# Side-chain changes in a minibinder against a Deinococcus acetyltransferase

The target is an acetyltransferase from Deinococcus, possibly a single domain of the full protein. Its site spans a helical face bearing arginine, valine and histidine, the adjoining glycine-rich loops, and strands that mix acidic and hydrophobic side chains.

Target sequence: MAALTLRPLRSGDEVTAARWGQNRDFCLANGWTPGLSERVLCRHWLGVMAGVGPGFLRLGIEEEGRLIGYTDLADLTRLSGEFGIALGEPATWGQGRGTRAGRLMLAHAFGPLGLREVRAEVHAPNTRSHALLRRLGFVRAGEGEPEPYRGERVAVLRYRLTRDSFIP

Starting binder, 65 residues: MRRFEIEIVYVSIYDDDDDGERYYFFYYRLFDKKTGRLYYRALVVYYNLDTGKSRIYEISIRPFR

Predicted complex (target, then binder):
């Protein structure tokens, strides 16, 4: 049975991630700037891997020895962080991998990291991401400022999940 | 008094000989003095070595939207 795990980023991951950035649908769905070359994207990921400092954690999602995506905690403090996740290949979307990886990151957030609250924000039209967050137990927590999404300015819906509400 | 304090955490410079551009990657923190919140952000500046023009993009270091 193929295991899905989270791990630290390592040498070679920047090449895989740079290839994901060549797919425009992936970029638009995940807030990446489309049209960046593989070389530029590799340099960016090397910067992230060199440890861009406290307040940001990115883990690789690995399945069958392959890096298939990543998950983040951003704006990270002792008590809270902002959750994110991306699967690099659109063919893998909608098959439960996001939920499985998200649960692992949330377990890490609420356990070893000791967070009390995890936040998330999703553009209103991104129905897949809303469904993912609800499956992970997030609840609506307001709206943020409108942002560009696929060429339009759209509402940003805010979500939160507390440690006490998290079901591993 | 300024509302935000900016701290540059890390800078990377990359010259791409194939497109004649220099890329500056800035990783920085913003401290909002009004709310006490700390934000971690990144951006990339494209600088064309031939024309001297630049473009600035926020490169994603934030979770998906």
């Amino acid at each position: 049975m193929a295991a899905l795990t989270l791990r630290p980023l390592r040498s070679g991951d920047e090449v895989t991630a740079a290839r994901w950035g060549q797919n425009r649908d992936f970029c638009l769905a995940n807030g990446w700037t489309p049209g960046l070359s593989e070389r530029v994207l590799c340099r960016h990921w090397l910067g992230v891997m060199a440890g861009v400092g406290p307040g940001f954690l990115r883990l690789g999602i690995e399945e069958e020895g392959r890096l298939i995506g990543y998950t983040d905690l951003a704006d990270l403090t002792r008590l809270s962080g902002e959750f994110g996740i991306a699967l690099g290949e659109p063919a893998t979307w909608g098959q439960g991998r996001g939920t499985r990886a998200g649960r692992l990151m949330l377990a890490h957030a609420f356990g070893p990291l000791g967070l009390r609250e995890v936040r998330a924000e999703v553009h209103a039209p991104n129905t897949r991401s809303h469904a993912l967050l609800r499956r992970l137990g997030f609840v609506r927590a307001g709206e943020g400022e409108p942002e560009p999404y696929r060429g339009e300015r759209v509402a940003v819906l805010r979500y939160r999940l507390t440690r006490d509400s998290f079901i591993p | 008094m300024r509302r935000f304090e900016i701290e540059i955490v890390y800078v990377s410079i990359y010259d791409d000989d194939d497109d004649g551009e220099r890329y500056y990657f800035f990783y920085y923190r913003l401290f909002d003095k009004k709310t006490g919140r700390l934000y971690y952000r990144a951006l990339v500046v494209y600088y064309n070595l031939d024309t001297g023009k630049s473009r600035i993009y926020e490169i994603s270091i934030r979770p998906f939207r």

No binding was measured; all structures and outcomes here are computational predictions. Each trial modifies the incumbent, the best design so far. Target residues are labelled as such, and all others belong to the binder.

## Trial 1: Val9→Ile/Arg29→Gln/Arg62→Val

For Val9→Ile/Arg29→Gln/Arg62→Val, the predicted call is worse. In the incumbent, first-strand Val9 rests on target Val52, second-strand Arg29 grazes target Pro54, and Arg62 in the C-terminal tail forms a salt bridge with target Glu82. The variant cannot be placed reliably. Valine cannot keep that salt bridge, a plausible cost, although no change is tested alone.

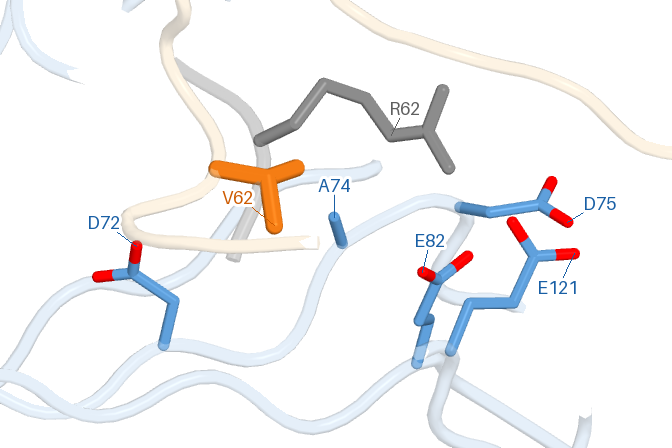
Arg62→Val, with the old side chain gray, the new one orange, and target Asp72, Asp75, Glu82 and nearby residues blue. Here and below, any dashes link polar atoms that lie close in one sampled model; a bond that most other predictions lack is treated as absent in the text.

## Trial 2: Arg37→Lys/Tyr57→Phe

For Arg37→Lys/Tyr57→Phe, the computed binding verdict is strongly favorable. On the third strand, Arg37 has no lasting partner, whereas Lys37 forms salt bridges with target Glu82 and Glu121. On the fourth, Tyr57 lies against target Thr33, while the less polar Phe57 meets target Leu36. Arg3 also gains a salt bridge with target Glu145, though Asp32 now sits near that like charge. Charge pairing and hydrophobic matching may both contribute, and both changes carry forward.

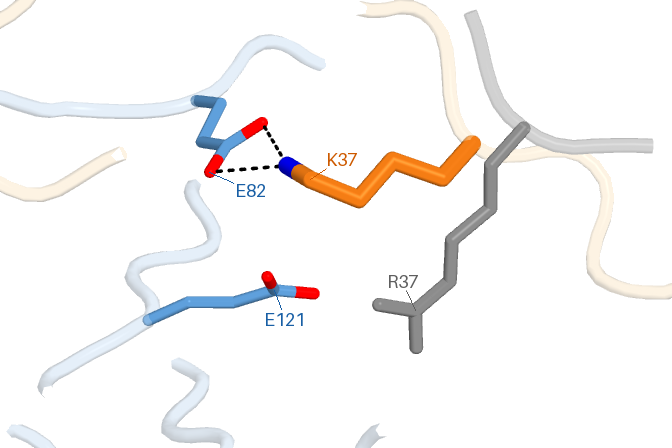
Arg37→Lys beside target Glu82 and Glu121, with the earlier binder superposed on the variant's pose.

## Trial 3: Tyr14→Leu/Leu38→Phe

Calculations indicate that Tyr14→Leu/Leu38→Phe disfavors complex formation. First-strand Leu14 keeps the tyrosine's packing against target Arg39 and Arg43 and adds target Val40. Third-strand Phe38 only brushes target Asp75, on which leucine rests. The Arg3 salt bridge and a hydrogen bond from Tyr10 to the backbone of target Gly47 disappear, perhaps outweighing the new packing.

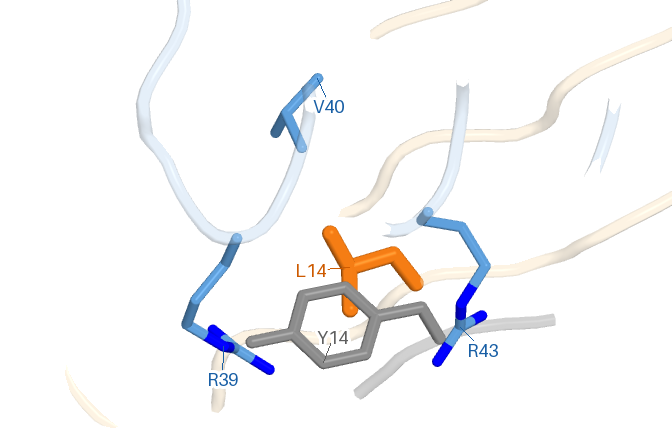
Tyr14→Leu with target Arg39, Val40 and Arg43.

## Trial 4: Tyr14→Lys/Phe64→Gln/Arg65→Leu

In the model, Tyr14→Lys/Phe64→Gln/Arg65→Leu looks like a large step backward. Lys14 scarcely reaches target Arg43 and brings positive charge to a basic patch. In the tail, position 64 moves from target Ser129 to target Asn30, Gly31 and Ile85. Leu65 finds hydrophobic partners, including target Phe83 and Val122, but forfeits arginine's salt bridge with target Glu147. Poorer charge matching is a possible explanation.

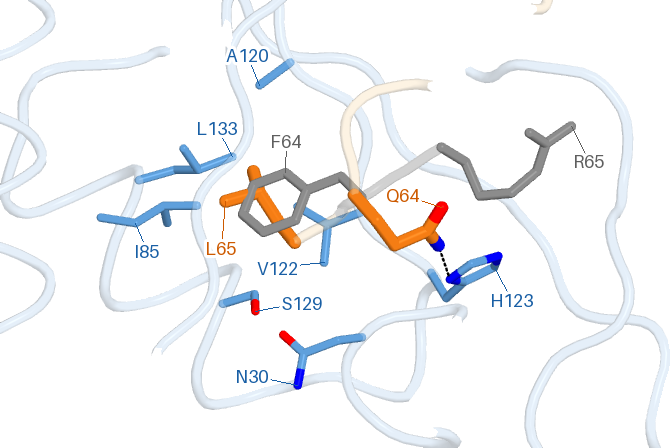
Arg65→Leu and Phe64→Gln with target Asn30, Ile85, Val122 and Ser129.

## Trial 5: Tyr39→Val/Ser60→Ile/Phe64→Leu

For Tyr39→Val/Ser60→Ile/Phe64→Leu, predicted affinity falls sharply relative to the incumbent. Beforehand, third-strand Tyr39 skims target Glu147, tail residue Ser60 hydrogen-bonds to target Gly31 and His44, and Phe64 contacts target Ser129. Isoleucine lacks serine's hydroxyl and might crowd its site, but without a dependable pose the cause remains open.

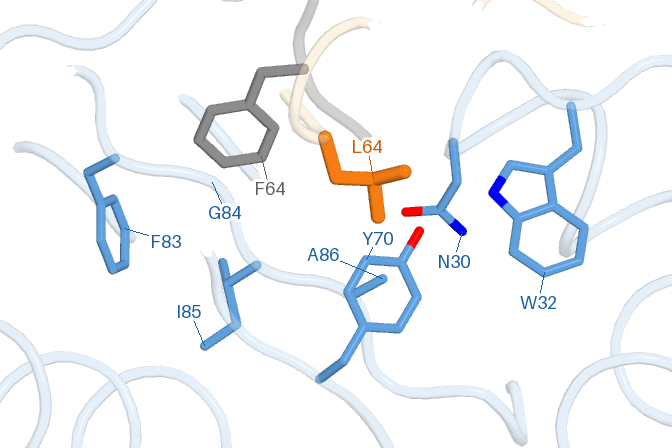
Phe64→Leu with target Asn30, Trp32, Tyr70 and Ile85.

## Trial 6: Tyr27→Ala/Glu58→Arg

The computed call on Tyr27→Ala/Glu58→Arg is much worse. Second-strand Tyr27 hydrogen-bonds to target His44 and covers target Gly47, while alanine makes no persistent contact. Fourth-strand position 58 keeps its backbone hydrogen bond to target Thr33. Lost coverage of the target helix may be responsible, although the charge reversal cannot be excluded.

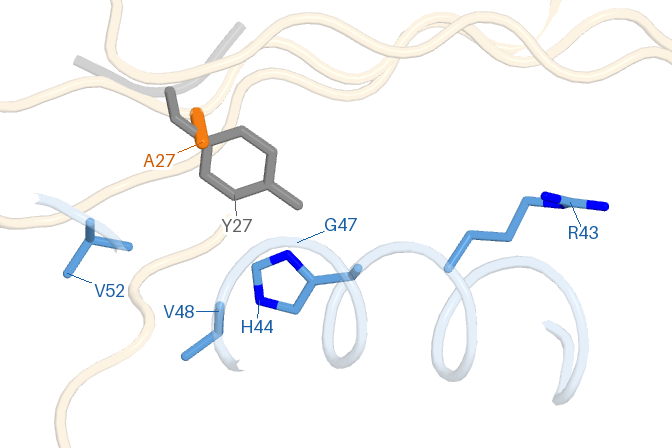
Tyr27→Ala with target His44, Gly47, Val48 and Val52.

## Trial 7: Ala42→Met/Ile59→Leu

Looking at Ala42→Met/Ile59→Leu, the predicted binding verdict is strongly unfavorable. Third-strand Ala42 lightly touches target His44, and Ile59 at the start of the tail sits against target Leu36 and His44. Methionine may be too large for alanine's space, but the variant yields no trustworthy arrangement to confirm this.

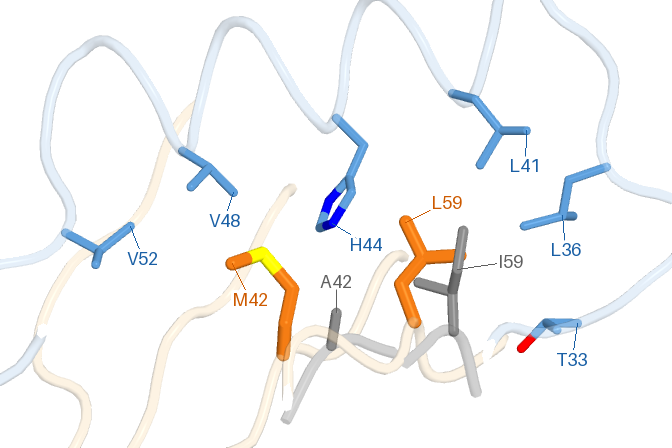
Ile59→Leu and Ala42→Met with target Leu36, Leu41 and His44.

## Trial 8: Tyr10→Gln/Ile59→Leu/Phe64→Gln

Calculations indicate that Tyr10→Gln/Ile59→Leu/Phe64→Gln favors complex formation. First-strand Gln10 retains tyrosine's hydrogen bond to the backbone of target Gly47 and adds one to target Gly51. Leu59 keeps isoleucine's partners, and Gln64 exchanges target Ser129 for target Asn30 and Gly31. Amides plausibly suit the accessible backbone around these glycines.

All three changes carry forward. Ile59→Leu and Phe64→Gln each appeared in an earlier rejected variant, so a losing combination does not rule out its members.

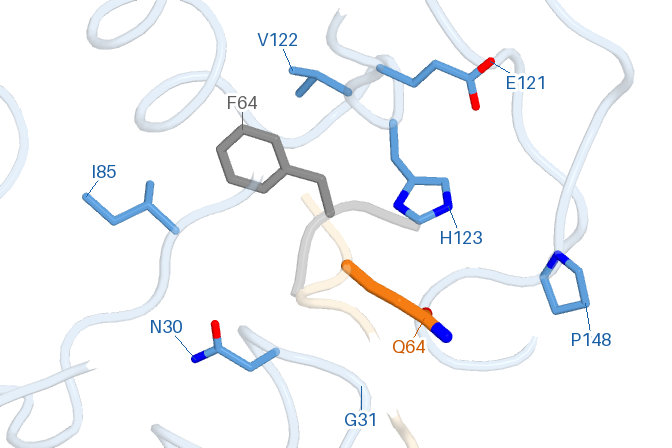
Phe64→Gln with target Asn30, Gly31, Ile85 and His123.

## Trial 9: Arg3→Lys/Phe25→Ile

As modelled, Arg3→Lys/Phe25→Ile looks like a major setback. Near the N-terminus, Lys3 keeps the charge but loses the salt bridge with target Glu145. Second-strand Phe25 spans target Val40, Arg43 and His44, whereas isoleucine reaches only the arginine. The Gln10 hydrogen bonds also vanish. A broad ring probably covers this helix better than a short, branched side chain.

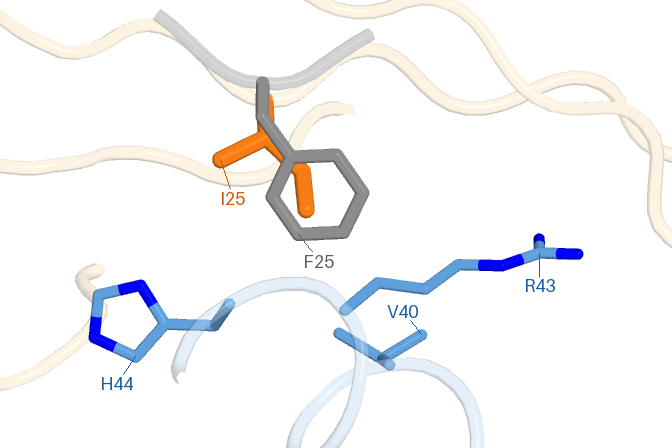
Phe25→Ile with target Val40, Arg43 and His44.

## Trial 10: Tyr27→Asn/Leu38→Tyr

With Tyr27→Asn/Leu38→Tyr, expected affinity drops far below the incumbent's. Asn27 touches target Val52 but gives up target His44 and Gly47. Tyr38 replaces leucine's packing against target Asp75 with a backbone hydrogen bond. Arg3 and Gln10 lose their polar links too, suggesting a disturbance that spreads beyond the altered sites.

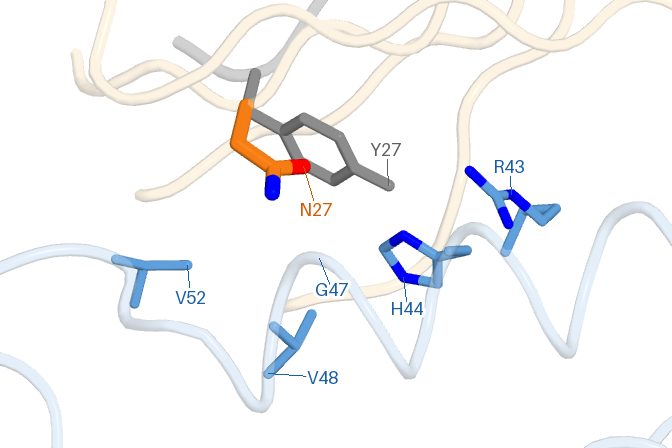
Tyr27→Asn with target His44, Gly47 and Val52.

## Trial 11: Val9→Trp/Tyr40→Glu/Phe57→Leu

For Val9→Trp/Tyr40→Glu/Phe57→Leu, the modelled call is much worse. In the incumbent, third-strand Tyr40 nestles among target Val52, Phe56 and Ala74 and hydrogen-bonds to the backbone of target Gly55 and Asp75. Val9 meets target Val52, and Phe57 meets target Leu36. The variant's placement is uncertain. Glutamate seems ill suited to a hydrophobic patch bordered by acid, though the other changes may also cost packing.

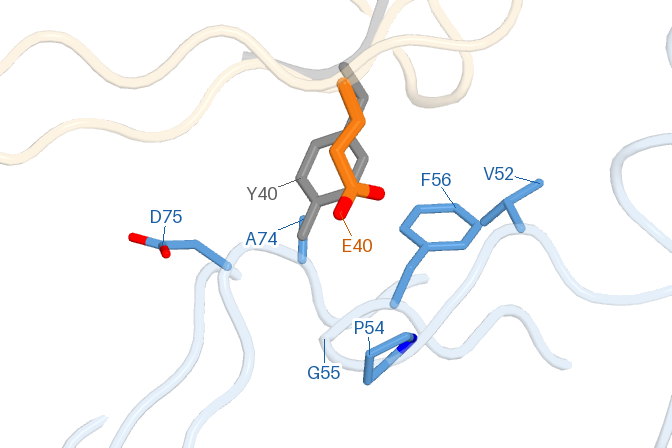
Tyr40→Glu with target Val52, Phe56, Ala74 and Asp75.

## Trial 12: Tyr27→His/Arg29→Leu

On Tyr27→His/Arg29→Leu, the computed binding verdict is unfavorable. Histidine reproduces tyrosine's hydrogen bonds to target His44 and its packing along the helix. Leu29 loses arginine's hydrogen bond to the backbone of target Pro54 and makes only glancing contact. That loss is the more visible explanation, but it is not isolated.

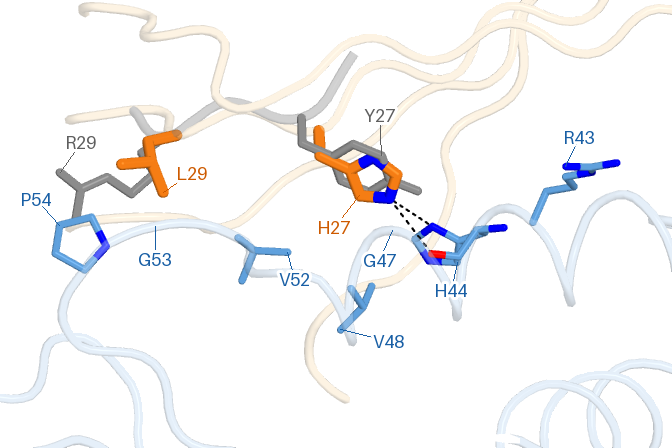
Tyr27→His and Arg29→Leu with target His44, Gly47, Val52 and Pro54.

## Trial 13: Tyr27→Ile/Ile61→Ser

Calculations indicate that Tyr27→Ile/Ile61→Ser strongly disfavors complex formation. In the incumbent, Tyr27 bonds to target His44, and tail residue Ile61 lies against target Val48 and Phe56. No convincing complex emerges for the variant. Small, polar serine would fill that hydrophobic site poorly, but this trial cannot separate the two changes.

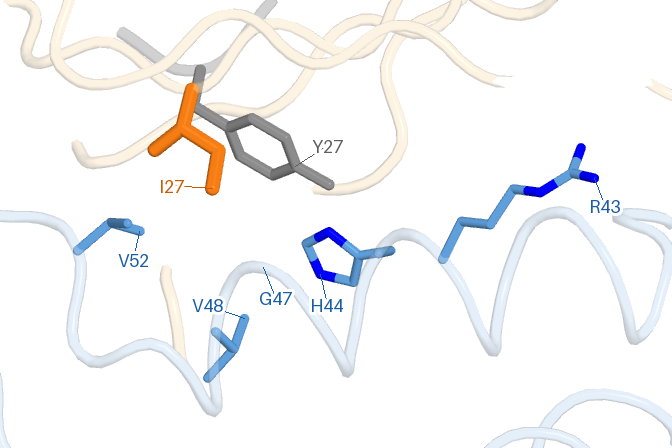
Tyr27→Ile with target His44, Gly47, Val48 and Val52.

## Trial 14: Tyr14→Arg/Gln64→Asn

In the prediction, Tyr14→Arg/Gln64→Asn looks like a substantial step backward. Arg14 still touches target Arg43 but loses tyrosine's hydrogen bond and packing with target Arg39. The shorter Asn64 keeps target Asn30, leaves target Gly31 and bonds to the backbone of target Ala29. As with lysine at position 14, repulsion from the target's arginines may contribute.

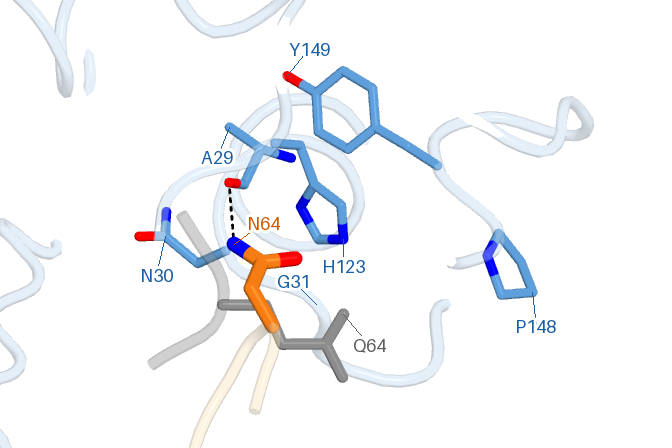
Gln64→Asn with target Ala29, Asn30 and Gly31.

## Trial 15: Leu38→Trp/Arg65→Glu

For Leu38→Trp/Arg65→Glu, computed affinity falls relative to the incumbent. Trp38 trades packing against target Asp75 for a backbone hydrogen bond. Arg65 holds target His123 through its backbone, whereas Glu65 only loosely approaches target Asn126, Ser129 and nearby residues. The target's neighbouring glutamates may push an acidic terminus away.

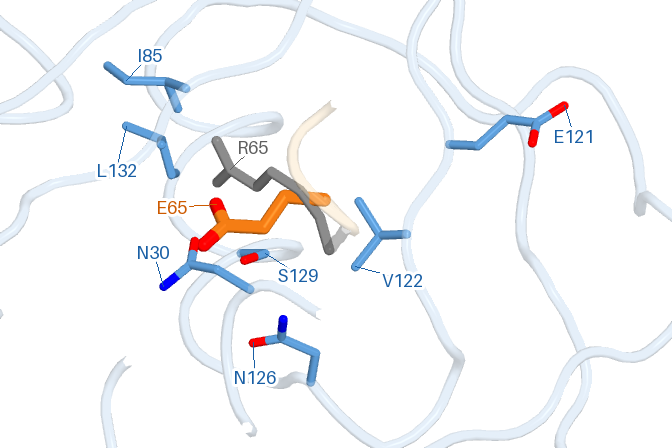
Arg65→Glu with target Asn30, Glu121, Asn126 and Ser129.

## Trial 16: Tyr27→Ile/Ser60→Asn

The predicted call on Tyr27→Ile/Ser60→Asn is better. Ile27 gives up the hydrogen bonds to target His44 but keeps target Gly47 and adds target Val48 and Val52, good partners for an aliphatic side chain. Asn60 preserves serine's packing against target Trp32 and backbone bond to target His44, while adding a hydrogen bond to the tryptophan. Tyr39 also gains a hydrogen bond to target Glu147.

Both changes carry forward. The Tyr27 hydrogen bonds appear dispensable in this setting, which casts suspicion on Ile61→Ser in trial 13.

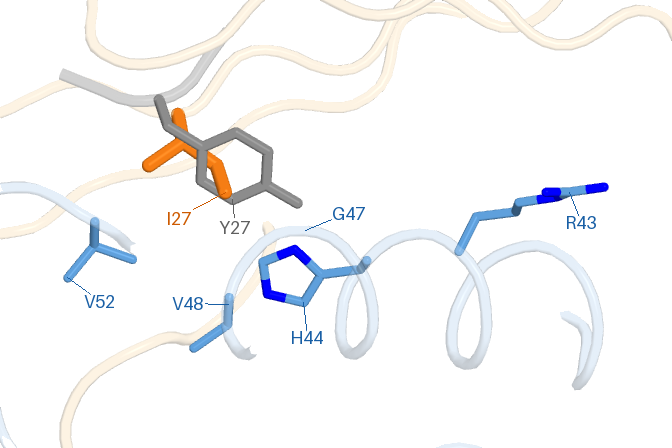
Tyr27→Ile beside target Arg43, His44, Gly47, Val48 and Val52.

## Trial 17: Arg3→Lys/Leu38→Glu

For Arg3→Lys/Leu38→Glu, the modelled binding verdict is strongly unfavorable. In the incumbent, Arg3 pairs with target Glu145 and Leu38 rests on target Asp75. The variant has no reliable binding geometry. Glutamate could repel that aspartate, and lysine may again fail to replace arginine.

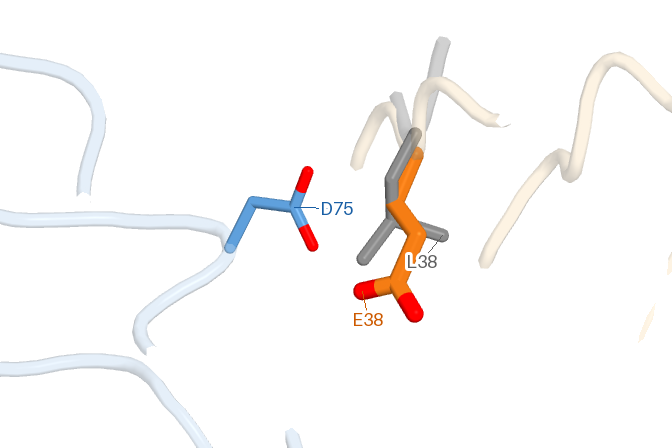
Leu38→Glu beside target Asp75, with the variant superposed on the earlier design's pose.

## The resulting design

The best design comes from trial 16 and carries Tyr10→Gln/Tyr27→Ile/Arg37→Lys/Tyr57→Phe/Ile59→Leu/Ser60→Asn/Phe64→Gln. It is predicted to be far better than the start, with a confidently modelled interface.

Final sequence: MRRFEIEIVQVSIYDDDDDGERYYFFIYRLFDKKTGKLYYRALVVYYNLDTGKSRIFELNIRPQR

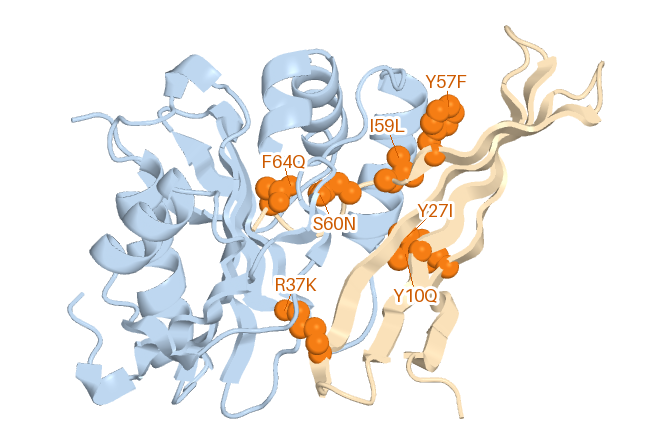
The whole final complex, with the target pale blue, the binder pale orange, and side chains that differ from the start as orange spheres.

## What this target wants from a binder

Every trial combines changes, so preferences at single positions are inferences. Along the target helix and adjoining loops, the predictions favor well-fitted hydrophobic and aromatic side chains: Val9, Tyr14, Phe25, Ile27 and Phe57, with Tyr40 and Ile61 against target Phe56.

At the acidic surface, they favor positive charge. Lys37, Arg62 and Arg65 together engage target Asp72, Glu82, Glu121 and Glu147, while Arg3 reaches target Glu145. Where target backbone is accessible, they favor hydrogen-bond donors such as Gln10, Arg29 and Gln64, joined by Asn60 at target Trp32.

The predictions argue against positive charge at binder position 14, acids at 38, 40 or 65, and aromatic replacements for Leu38. They also discourage side chains that leave the target poorly covered at binder positions 25, 27 and 61.